The starting design was an antibody Fv against a bacterial tRNA synthetase RNA-binding protein. Its heavy chain (HC) lay across a target helix and a turn between two strands, while its light chain (LC) ran along the target's N-terminal segment.

Target sequence: MEHPEVTIADGTIRLGQFLKLAGLIDTGADAKAAIAEGLVTVNGEPEQRRGGQLQPGDTVEFAGRGARVAAG

Starting design: VH: QVQLVQSGAEVKKPGASVKVSCKGSGYTFTELLIHWVRQAPGQRLEWIGEILPALSITKYNQKFKGRVTLTVDISASTAYMELSSLRSEDTAVYYCARLLKKNSPLLMLDIWGQGTLVTVSS VL: DVVMTQSPLSLPVTPGEPASISCRSSQSHVGGVKVDFVNWYLQKPGQSPQLLIYGTSNRFSGVPDRFSGSGSGTDFTLKISRVEAEDVGVYYCMQDDGRHVTFGQGTKVEIK

Computed backbone of the complex, before any changes:
Amino acid sequence: MEHPEVTIADGTIRLGQFLKLAGLIDTGADAKAAIAEGLVTVNGEPEQRRGGQLQPGDTVEFAGRGARVAAG
Amino acid sequence: QVQLVQSGAEVKKPGASVKVSCKGSGYTFTELLIHWVRQAPGQRLEWIGEILPALSITKYNQKFKGRVTLTVDISASTAYMELSSLRSEDTAVYYCARLLKKNSPLLMLDIWGQGTLVTVSS
Amino acid sequence: DVVMTQSPLSLPVTPGEPASISCRSSQSHVGGVKVDFVNWYLQKPGQSPQLLIYGTSNRFSGVPDRFSGSGSGTDFTLKISRVEAEDVGVYYCMQDDGRHVTFGQGTKVEIK
């Protein structure tokens, strides 16, 4: 399944930061709400923690858009 | 049957606003993104923005400089696009389109409304 | 911003002959996001756009197998192996990078 690849600066990134970096969600408030409501998935499973750590190879999806975490 | 039905054509003067409606039926309205796309006569398709009805989470094409507002009325299964400060360049057919399904990658817009012609003339 | 450029912009074809449409993105990376796939839409005369191809090469449900897509990086191609009268219309490539959705100029396919 093809997704845009989004390069992170260092080894991991928090889910809330990644949603904004990838352009999937524009604001922190919307990211918090979407995560709390279980509308964001990581590797196909809902993730309800905004501080959840992501690493290269992880796939994040929201509202029919997705992005893969890529190493720098 | 899944469908999106838009409001009828509008004629507006420069400086006015227009609000186009898009009523969804045959699916769970709140769960799928509604995109708005326009096409000026003889021109390419141009993306305006999107809204997730469940939380009214929006994303906009910056070209419209805050002139566009996307909203929903969940109880009516209807999305709205309002464009203000109209100019002759805003004359176009405005479409709403649905994302194929929740968590579908690659932005597959499978159902489109019939289009709404907005004419801006003095 | 990414610019999607199609060629040709006008493509008159003889029925039964092949057609080929090129789509090029101005860059594969924008703001740390890499996108190397496109979707293709067809807008028949007087109709709303319809999805043909997603993820560069996957035919959407109900799309005849005479349509095929290929490409990677910044260069993509839609082919119609044998053009039929019902294939007339404007073909658009499209990319979504998570921040913006960008369409190409369109390629008008018509029977000559």
């Amino acid at each position: 399944m093809e997704h845009p690849e989004v390069t992170i600066a260092d080894g991991t990134i928090r889910l809330g930061q990644f949603l904004k970096l990838a352009g999937l969600i524009d604001t922190g408030a919307d990211a918090k709400a979407a995560i709390a409501e279980g509308l964001v998935t990581v590797n196909g499973e809902p993730e309800q923690r905004r501080g959840g750590q992501l690493q290269p190879g992880d796939t994040v999806e929201f509202a029919g858009r997705g992005a893969r975490v890529a190493a720098g | 049957q899944v469908q999106l039905v838009q409001s009828g054509a509008e004629v507006k003067k420069p400086g006015a606003s227009v609000k186009v409606s898009c009523k969804g039926s045959g699916y769970t309205f709140t769960e799928l993104l509604i995109h708005w796309v326009r096409q000026a006569p003889g021109q390419r398709l141009e993306w305006i923005g999107e809204i997730l009805p469940a939380l009214s989470i929006t994303k906009y094409n910056q070209k419209f400089k805050g002139r566009v507002t996307l909203t929903v009325d969940i109880s009516a299964s209807t999305a709205y696009m309002e464009l203000s400060s109209l100019r002759s360049e805003d004359t176009a057919v405005y479409y709403c389109a649905r994302l194929l399904k929740k968590n579908s990658p690659l932005l597959m817009l499978d159902i489109w409304g019939q289009g709404t012609l907005v004419t801006v003339s003095s | 911003d990414v610019v999607m450029t199609q060629s040709p912009l006008s493509l008159p074809v003889t029925p039964g002959e092949p057609a080929s449409i090129s789509c090029r993105s101005s860059q594969s990376h924008v703001g740390g996001v890499k996108v190397d796939f496109v979707n293709w839409y067809l807008q028949k005369p007087g109709q709303s756009p319809q999805l043909l191809i997603y993820g560069t090469s996957n035919r959407f449900s109900g799309v005849p197998d005479r349509f095929s897509g290929s490409g990677s990086g910044t260069d993509f191609t839609l082919k119609i192996s044998r053009v039929e009268a019902e294939d007339v219309g404007v073909y658009y490539c499209m990319q979504d990078d998570g921040r913006h959705v960008t369409f190409g100029q369109g390629t008008k396919v018509e029977i000559k």

All structures and binding outcomes here were computed, and experiments might show otherwise. Numbering is sequential along each chain; binder residues carry HC or LC, and unprefixed residues belong to the target.

HC Glu50 and LC Asp96 both formed salt bridges with Arg65. CDR-H2 covered Phe62 and the helix bearing Ala33, and CDR-L1 made backbone hydrogen bonds with Glu5 and Thr7.

The first variant was HC p.Glu50Ile/HC p.Lys59Glu/LC p.Lys34Asn. HC Glu50 had paired with Arg65, HC Lys59 with Asp26 and the Gly23 backbone, and LC Lys34 with the Glu5 backbone. The predicted loss was large, and the binder could not be placed reliably. Removing one salt bridge and making another repulsive probably contributed, though the mutations were not separated.

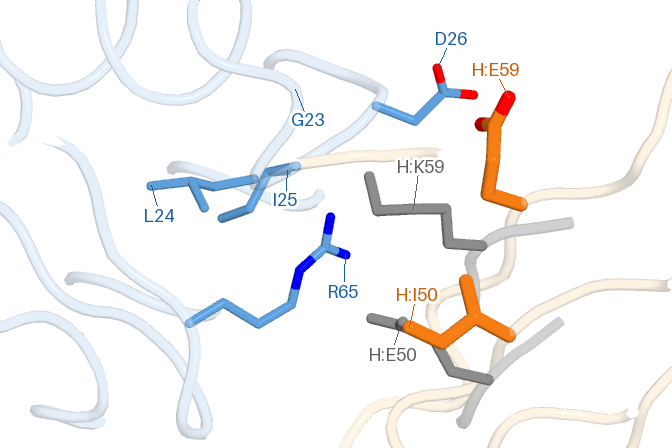
HC p.Glu50Ile/HC p.Lys59Glu, with old side chains gray, new ones orange, and target residues including Asp26 and Arg65 blue. In every panel, a dashed line is a polar contact in that particular model; the description keeps to bonds found in a majority of the models.

LC p.Arg99Gly removed a side chain that hydrogen-bonded to the Leu21 backbone and rested on Gly23. Predicted binding was essentially unchanged. Glycine only grazed Gly23, suggesting that those contacts were dispensable.

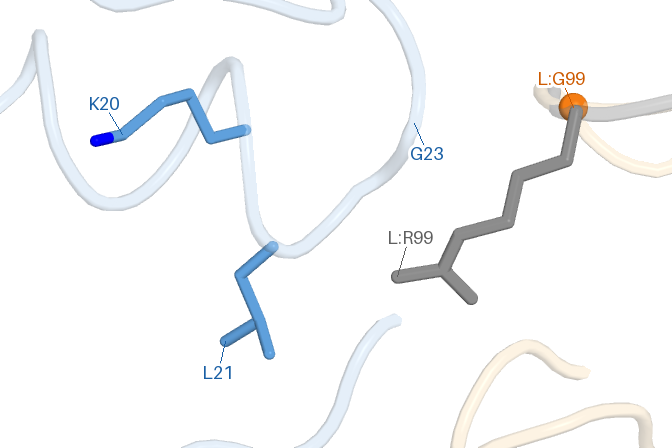
LC p.Arg99Gly beside target Lys20, Leu21 and Gly23.

HC p.Thr58Ala/LC p.Phe37Tyr altered a threonine brushing Asp26 and a ring lying against Glu2, His3 and Pro4. This variant came out behind in the prediction. Alanine still brushed Asp26, but tyrosine only skimmed Glu2, and the HC Lys59 salt bridge disappeared. The added hydroxyl may have fitted poorly, although neither mutation was tested alone.

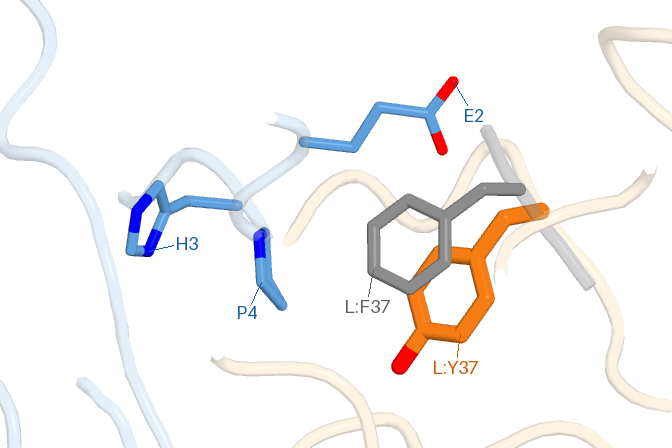
LC p.Phe37Tyr with target Glu2, His3 and Pro4.

HC p.Leu55Trp replaced a leucine nestled against Ala33, Glu37 and Leu39. It was predicted to bind worse. Tryptophan retained only Glu37 and Leu39, perhaps because its broad ring could not settle as closely against the helix.

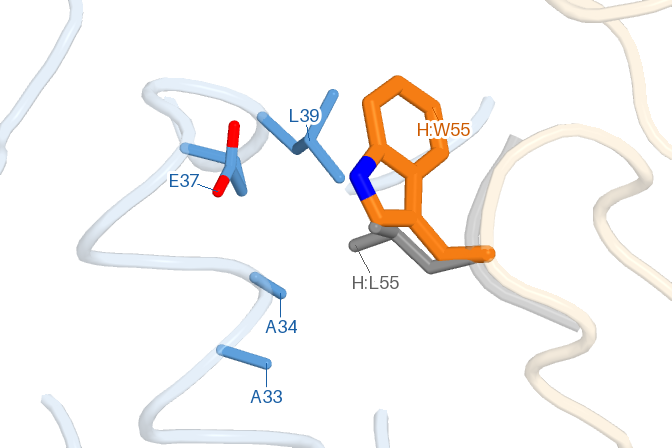
HC p.Leu55Trp near target Ala33, Glu37 and Leu39.

HC p.Glu50Asp/LC p.Gly32Asp changed a partner of Arg65 and a glycine bonded to the Thr7 backbone. The pair gave a predicted gain and replaced the start as the best design so far. Both interactions persisted, while HC Leu55 reached Ala34 and LC Arg99 bonded to the Lys20 backbone. A small shift in seating may have helped, but neither mutation could be credited alone.

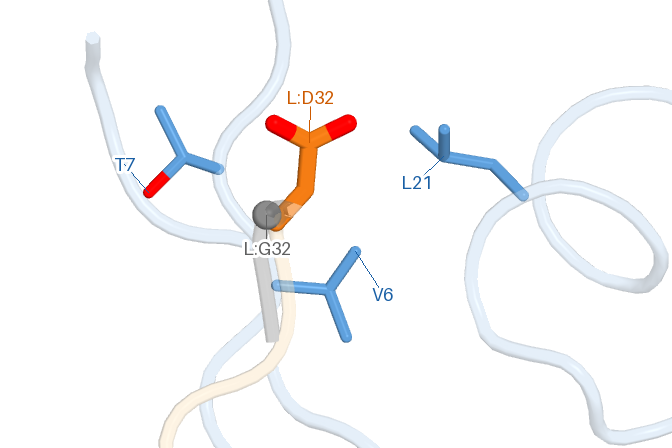
LC p.Gly32Asp alongside target Val6, Thr7 and Leu21.

HC p.Ile57Arg/LC p.Asp97Leu exchanged an isoleucine lying on Asp30 and Phe62 and an aspartate grazing Ala22. The variant fell far behind in the prediction. Arginine kept Asp30 but left Phe62, leucine found no stable contact, and HC Leu55 lost Glu37. A charge beside Phe62 may have been unfavorable, though the LC mutation could also have mattered.

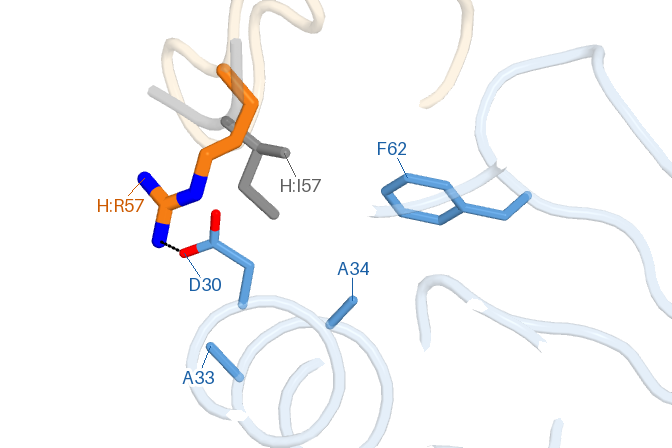
HC p.Ile57Arg with target Asp30 and Phe62.

LC p.Val35Trp enlarged a residue resting on Pro4. The prediction hardly moved, and valine was retained. Tryptophan also rested on Pro4, and small gains and losses elsewhere apparently balanced.

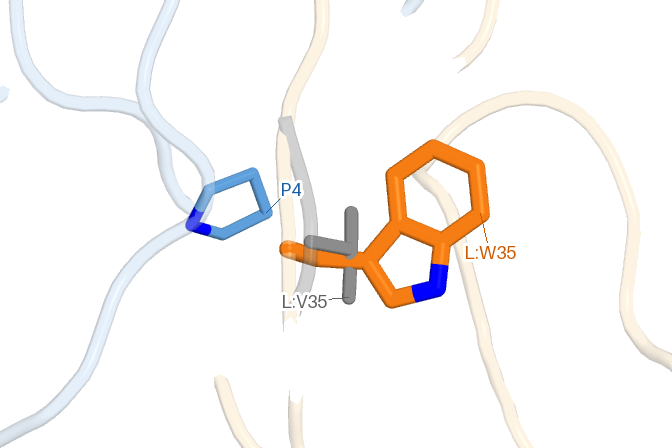
LC p.Val35Trp next to target Pro4.

HC p.Lys59Ser shortened the lysine that bonded to Gly23, paired with Asp26 and lay along Arg65. A large predicted loss followed. Serine scarcely reached Asp26 or Arg65, suggesting that this site needed lysine's length, its charged tip or both.

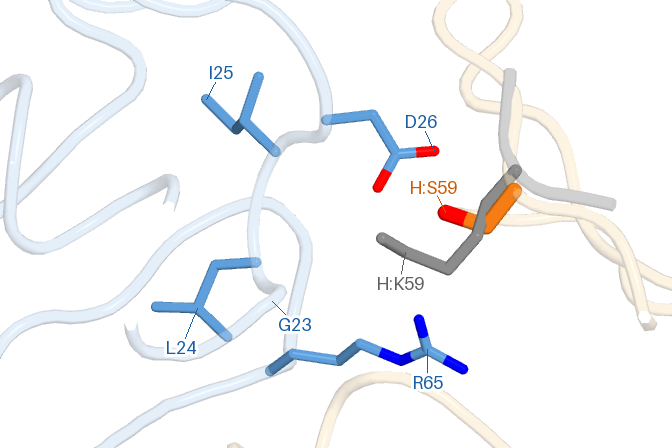
HC p.Lys59Ser among target Gly23, Asp26 and Arg65.

HC p.Leu106Gln replaced a leucine in marginal contact with Glu2 and Gly64. It came out level in the prediction and was not kept. Glutamine hydrogen-bonded to the Glu2 side chain and backbone, which may merely have repaid the cost of shedding water.

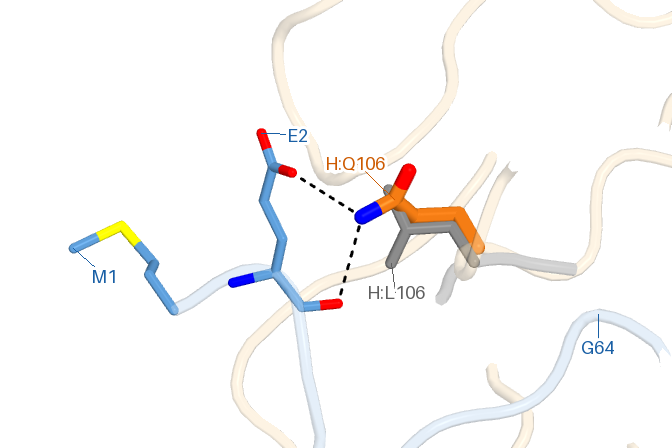
HC p.Leu106Gln near target Met1, Glu2 and Gly64.

LC p.Asp32Ser revisited the residue paired with the Thr7 backbone. Predicted binding was similar, so aspartate stayed. Serine preserved that bond and touched Leu21, implying that a negative charge was unnecessary here.

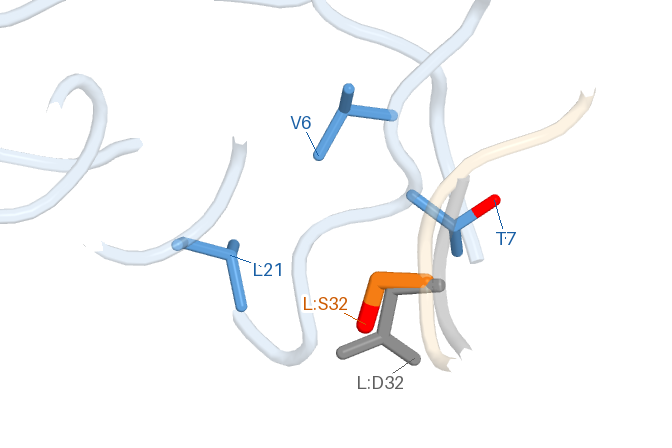
LC p.Asp32Ser beside target Val6, Thr7 and Leu21.

HC p.Leu33Pro changed the CDR-H1 residue lying against Ala63. This variant was predicted to bind better and was carried forward. Proline also lay against Ala63, so the contacts did not explain the gain; its ring may have steadied the loop.

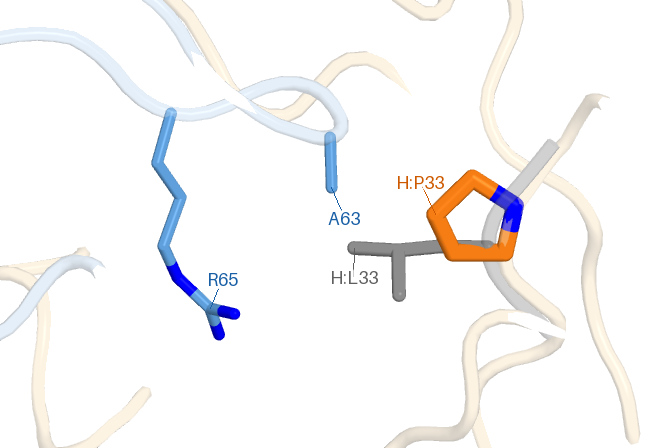
HC p.Leu33Pro with target Ala63 and Arg65.

HC p.Asp50Glu/LC p.Asp32Asn/LC p.Gly98Leu restored the original acid at Arg65, altered the partner of Thr7, and replaced a glycine skimming Ala22, Gly23 and Arg65. It came out ahead in the prediction, becoming the best design so far. Glutamate kept the salt bridge, asparagine added a hydrogen bond to the Thr7 backbone, and leucine fitted against Pro4, Ala22 and Arg65. Fuller packing and extra bonding plausibly helped, but their shares were unresolved.

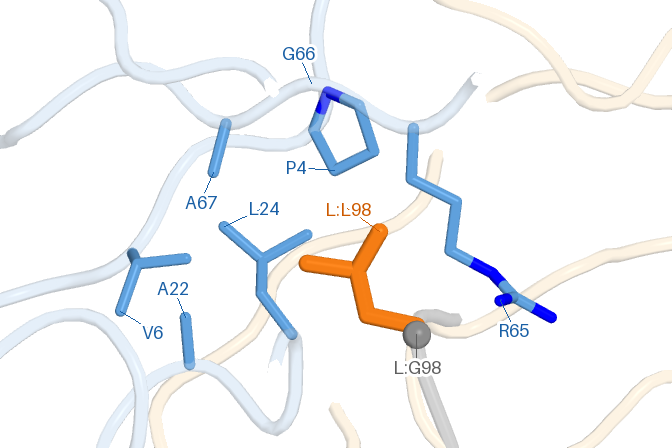
LC p.Gly98Leu among target Pro4, Ala22 and Arg65.

LC p.Phe37His exchanged a ring that by then rested on Glu2. There was no clear predicted change, and phenylalanine remained. Histidine only brushed Pro4, so close packing here seemed to matter little in this design.

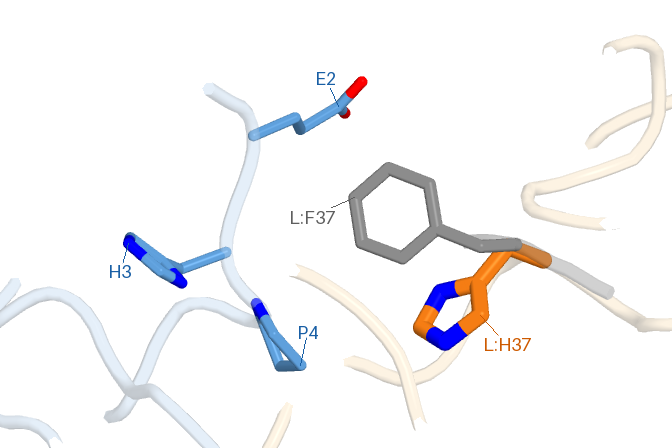
LC p.Phe37His near target Glu2, His3 and Pro4.

HC p.Leu106Pro/LC p.Arg99Pro replaced a leucine loosely touching Glu2, Pro4 and Gly64 and an arginine bonded to the Lys20 and Leu21 backbones. The result was a predicted loss. HC Pro106 made only glancing contacts, and LC Pro99 traded the arginine's bonds for a backbone bond to Arg65. Since both positions had tolerated other residues, proline's backbone constraint at either was a plausible cause.

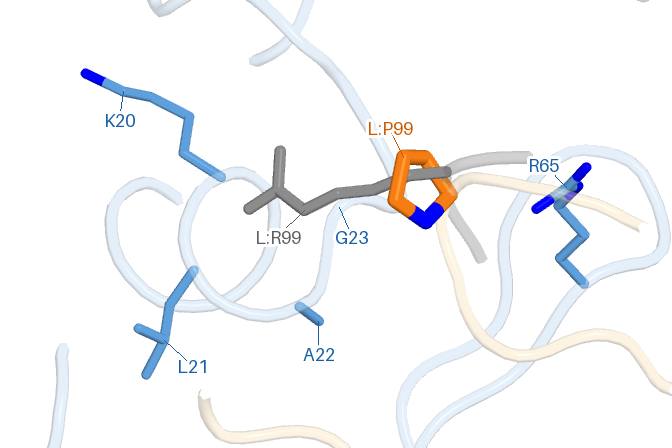
LC p.Arg99Pro with target Lys20, Leu21 and Arg65.

HC p.Pro105Thr/LC p.Val35Ile/LC p.Leu98Ser altered a proline on Met1, a valine grazing Pro4, and the leucine against Pro4, Ala22 and Arg65. The variant roughly tied in the prediction and was set aside. Threonine bonded to the Glu2 and Gly66 backbones, isoleucine had no lasting contact, and serine rested on Gly23. New CDR-H3 bonds may have offset the lost leucine packing.

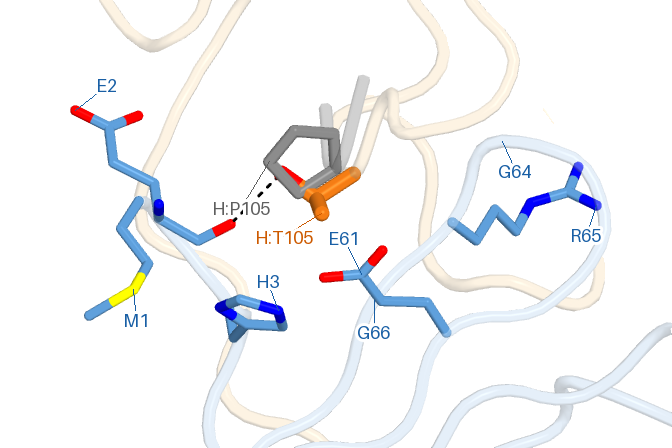
HC p.Pro105Thr among target Met1, Glu2, His3, Glu61 and Gly66.

HC p.Ile57Tyr put an aromatic ring where isoleucine had met Asp30 and Phe62. Predicted binding held steady, and isoleucine was kept. Tyrosine preserved both contacts, reached Ile25 and bonded to the Asp26 backbone, suggesting that the site accepted extra bulk without rewarding it.

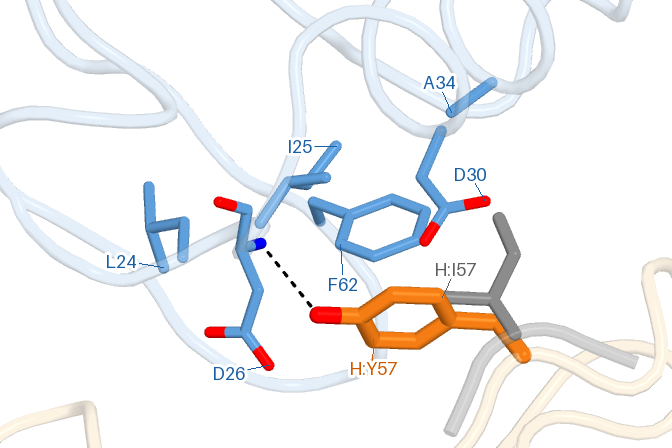
HC p.Ile57Tyr beside target Ile25, Asp26, Asp30 and Phe62.

HC p.Leu99Pro changed the CDR-H3 residue resting on Gly64. It produced a predicted gain and was adopted. Proline stayed on Gly64, while HC Lys102 and HC Ser104 formed backbone bonds with Gly64 and Gly66, respectively. HC Lys59 exchanged its salt bridge for a bond to the Leu24 backbone. Proline may have favored a loop shape suited to backbone pairing.

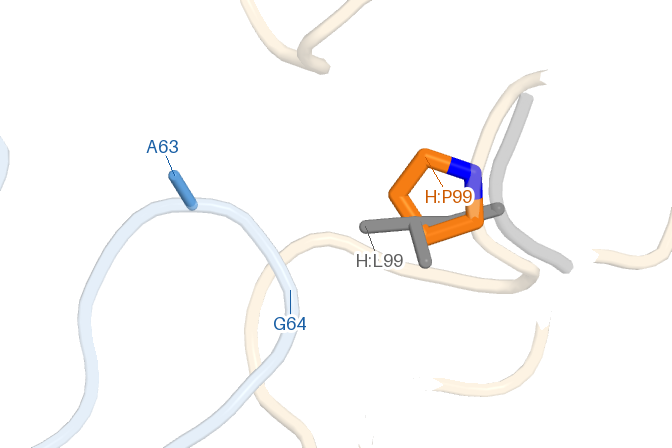
HC p.Leu99Pro next to target Ala63 and Gly64.

That variant was the best overall and was predicted to bind far better than the start, from which it differed by HC p.Leu33Pro/HC p.Leu99Pro/LC p.Gly32Asn/LC p.Gly98Leu.

Final design: VH: QVQLVQSGAEVKKPGASVKVSCKGSGYTFTELPIHWVRQAPGQRLEWIGEILPALSITKYNQKFKGRVTLTVDISASTAYMELSSLRSEDTAVYYCARPLKKNSPLLMLDIWGQGTLVTVSS VL: DVVMTQSPLSLPVTPGEPASISCRSSQSHVGNVKVDFVNWYLQKPGQSPQLLIYGTSNRFSGVPDRFSGSGSGTDFTLKISRVEAEDVGVYYCMQDDLRHVTFGQGTKVEIK

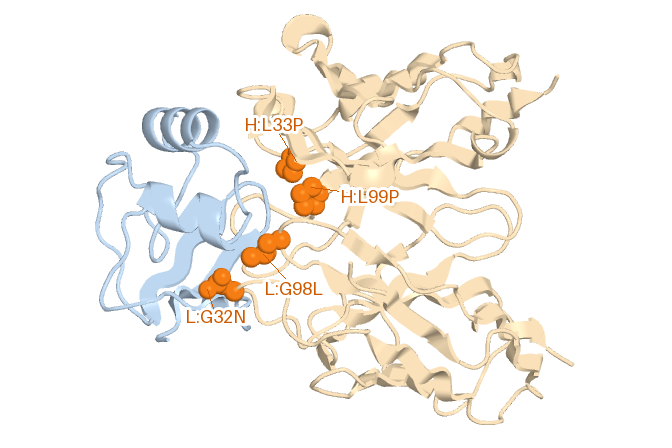
The final complex, with the target pale blue, the binder pale orange, and side chains differing from the start as orange spheres.

For this target, the predictions favored acids facing Arg65, with glutamate or aspartate at HC 50 alongside the unvaried LC Asp96, and a lysine at HC 59 reaching the Gly23 to Asp26 loop. They favored leucine at HC 55 against the helix, isoleucine or tyrosine at HC 57 over Phe62, and prolines at HC 33 and HC 99 beside Ala63 and Gly64. Backbone pairing by CDR-L1 and CDR-H3 completed the interface, with LC Asn32 and LC Leu98 supported only as part of a combination. The predictions argued against serine at HC 59 and tryptophan at HC 55 and, less certainly because other mutations accompanied them, against removing the HC 50 acid, reversing the HC 59 charge, or introducing HC Arg57, LC Tyr37, HC Pro106 or LC Pro99.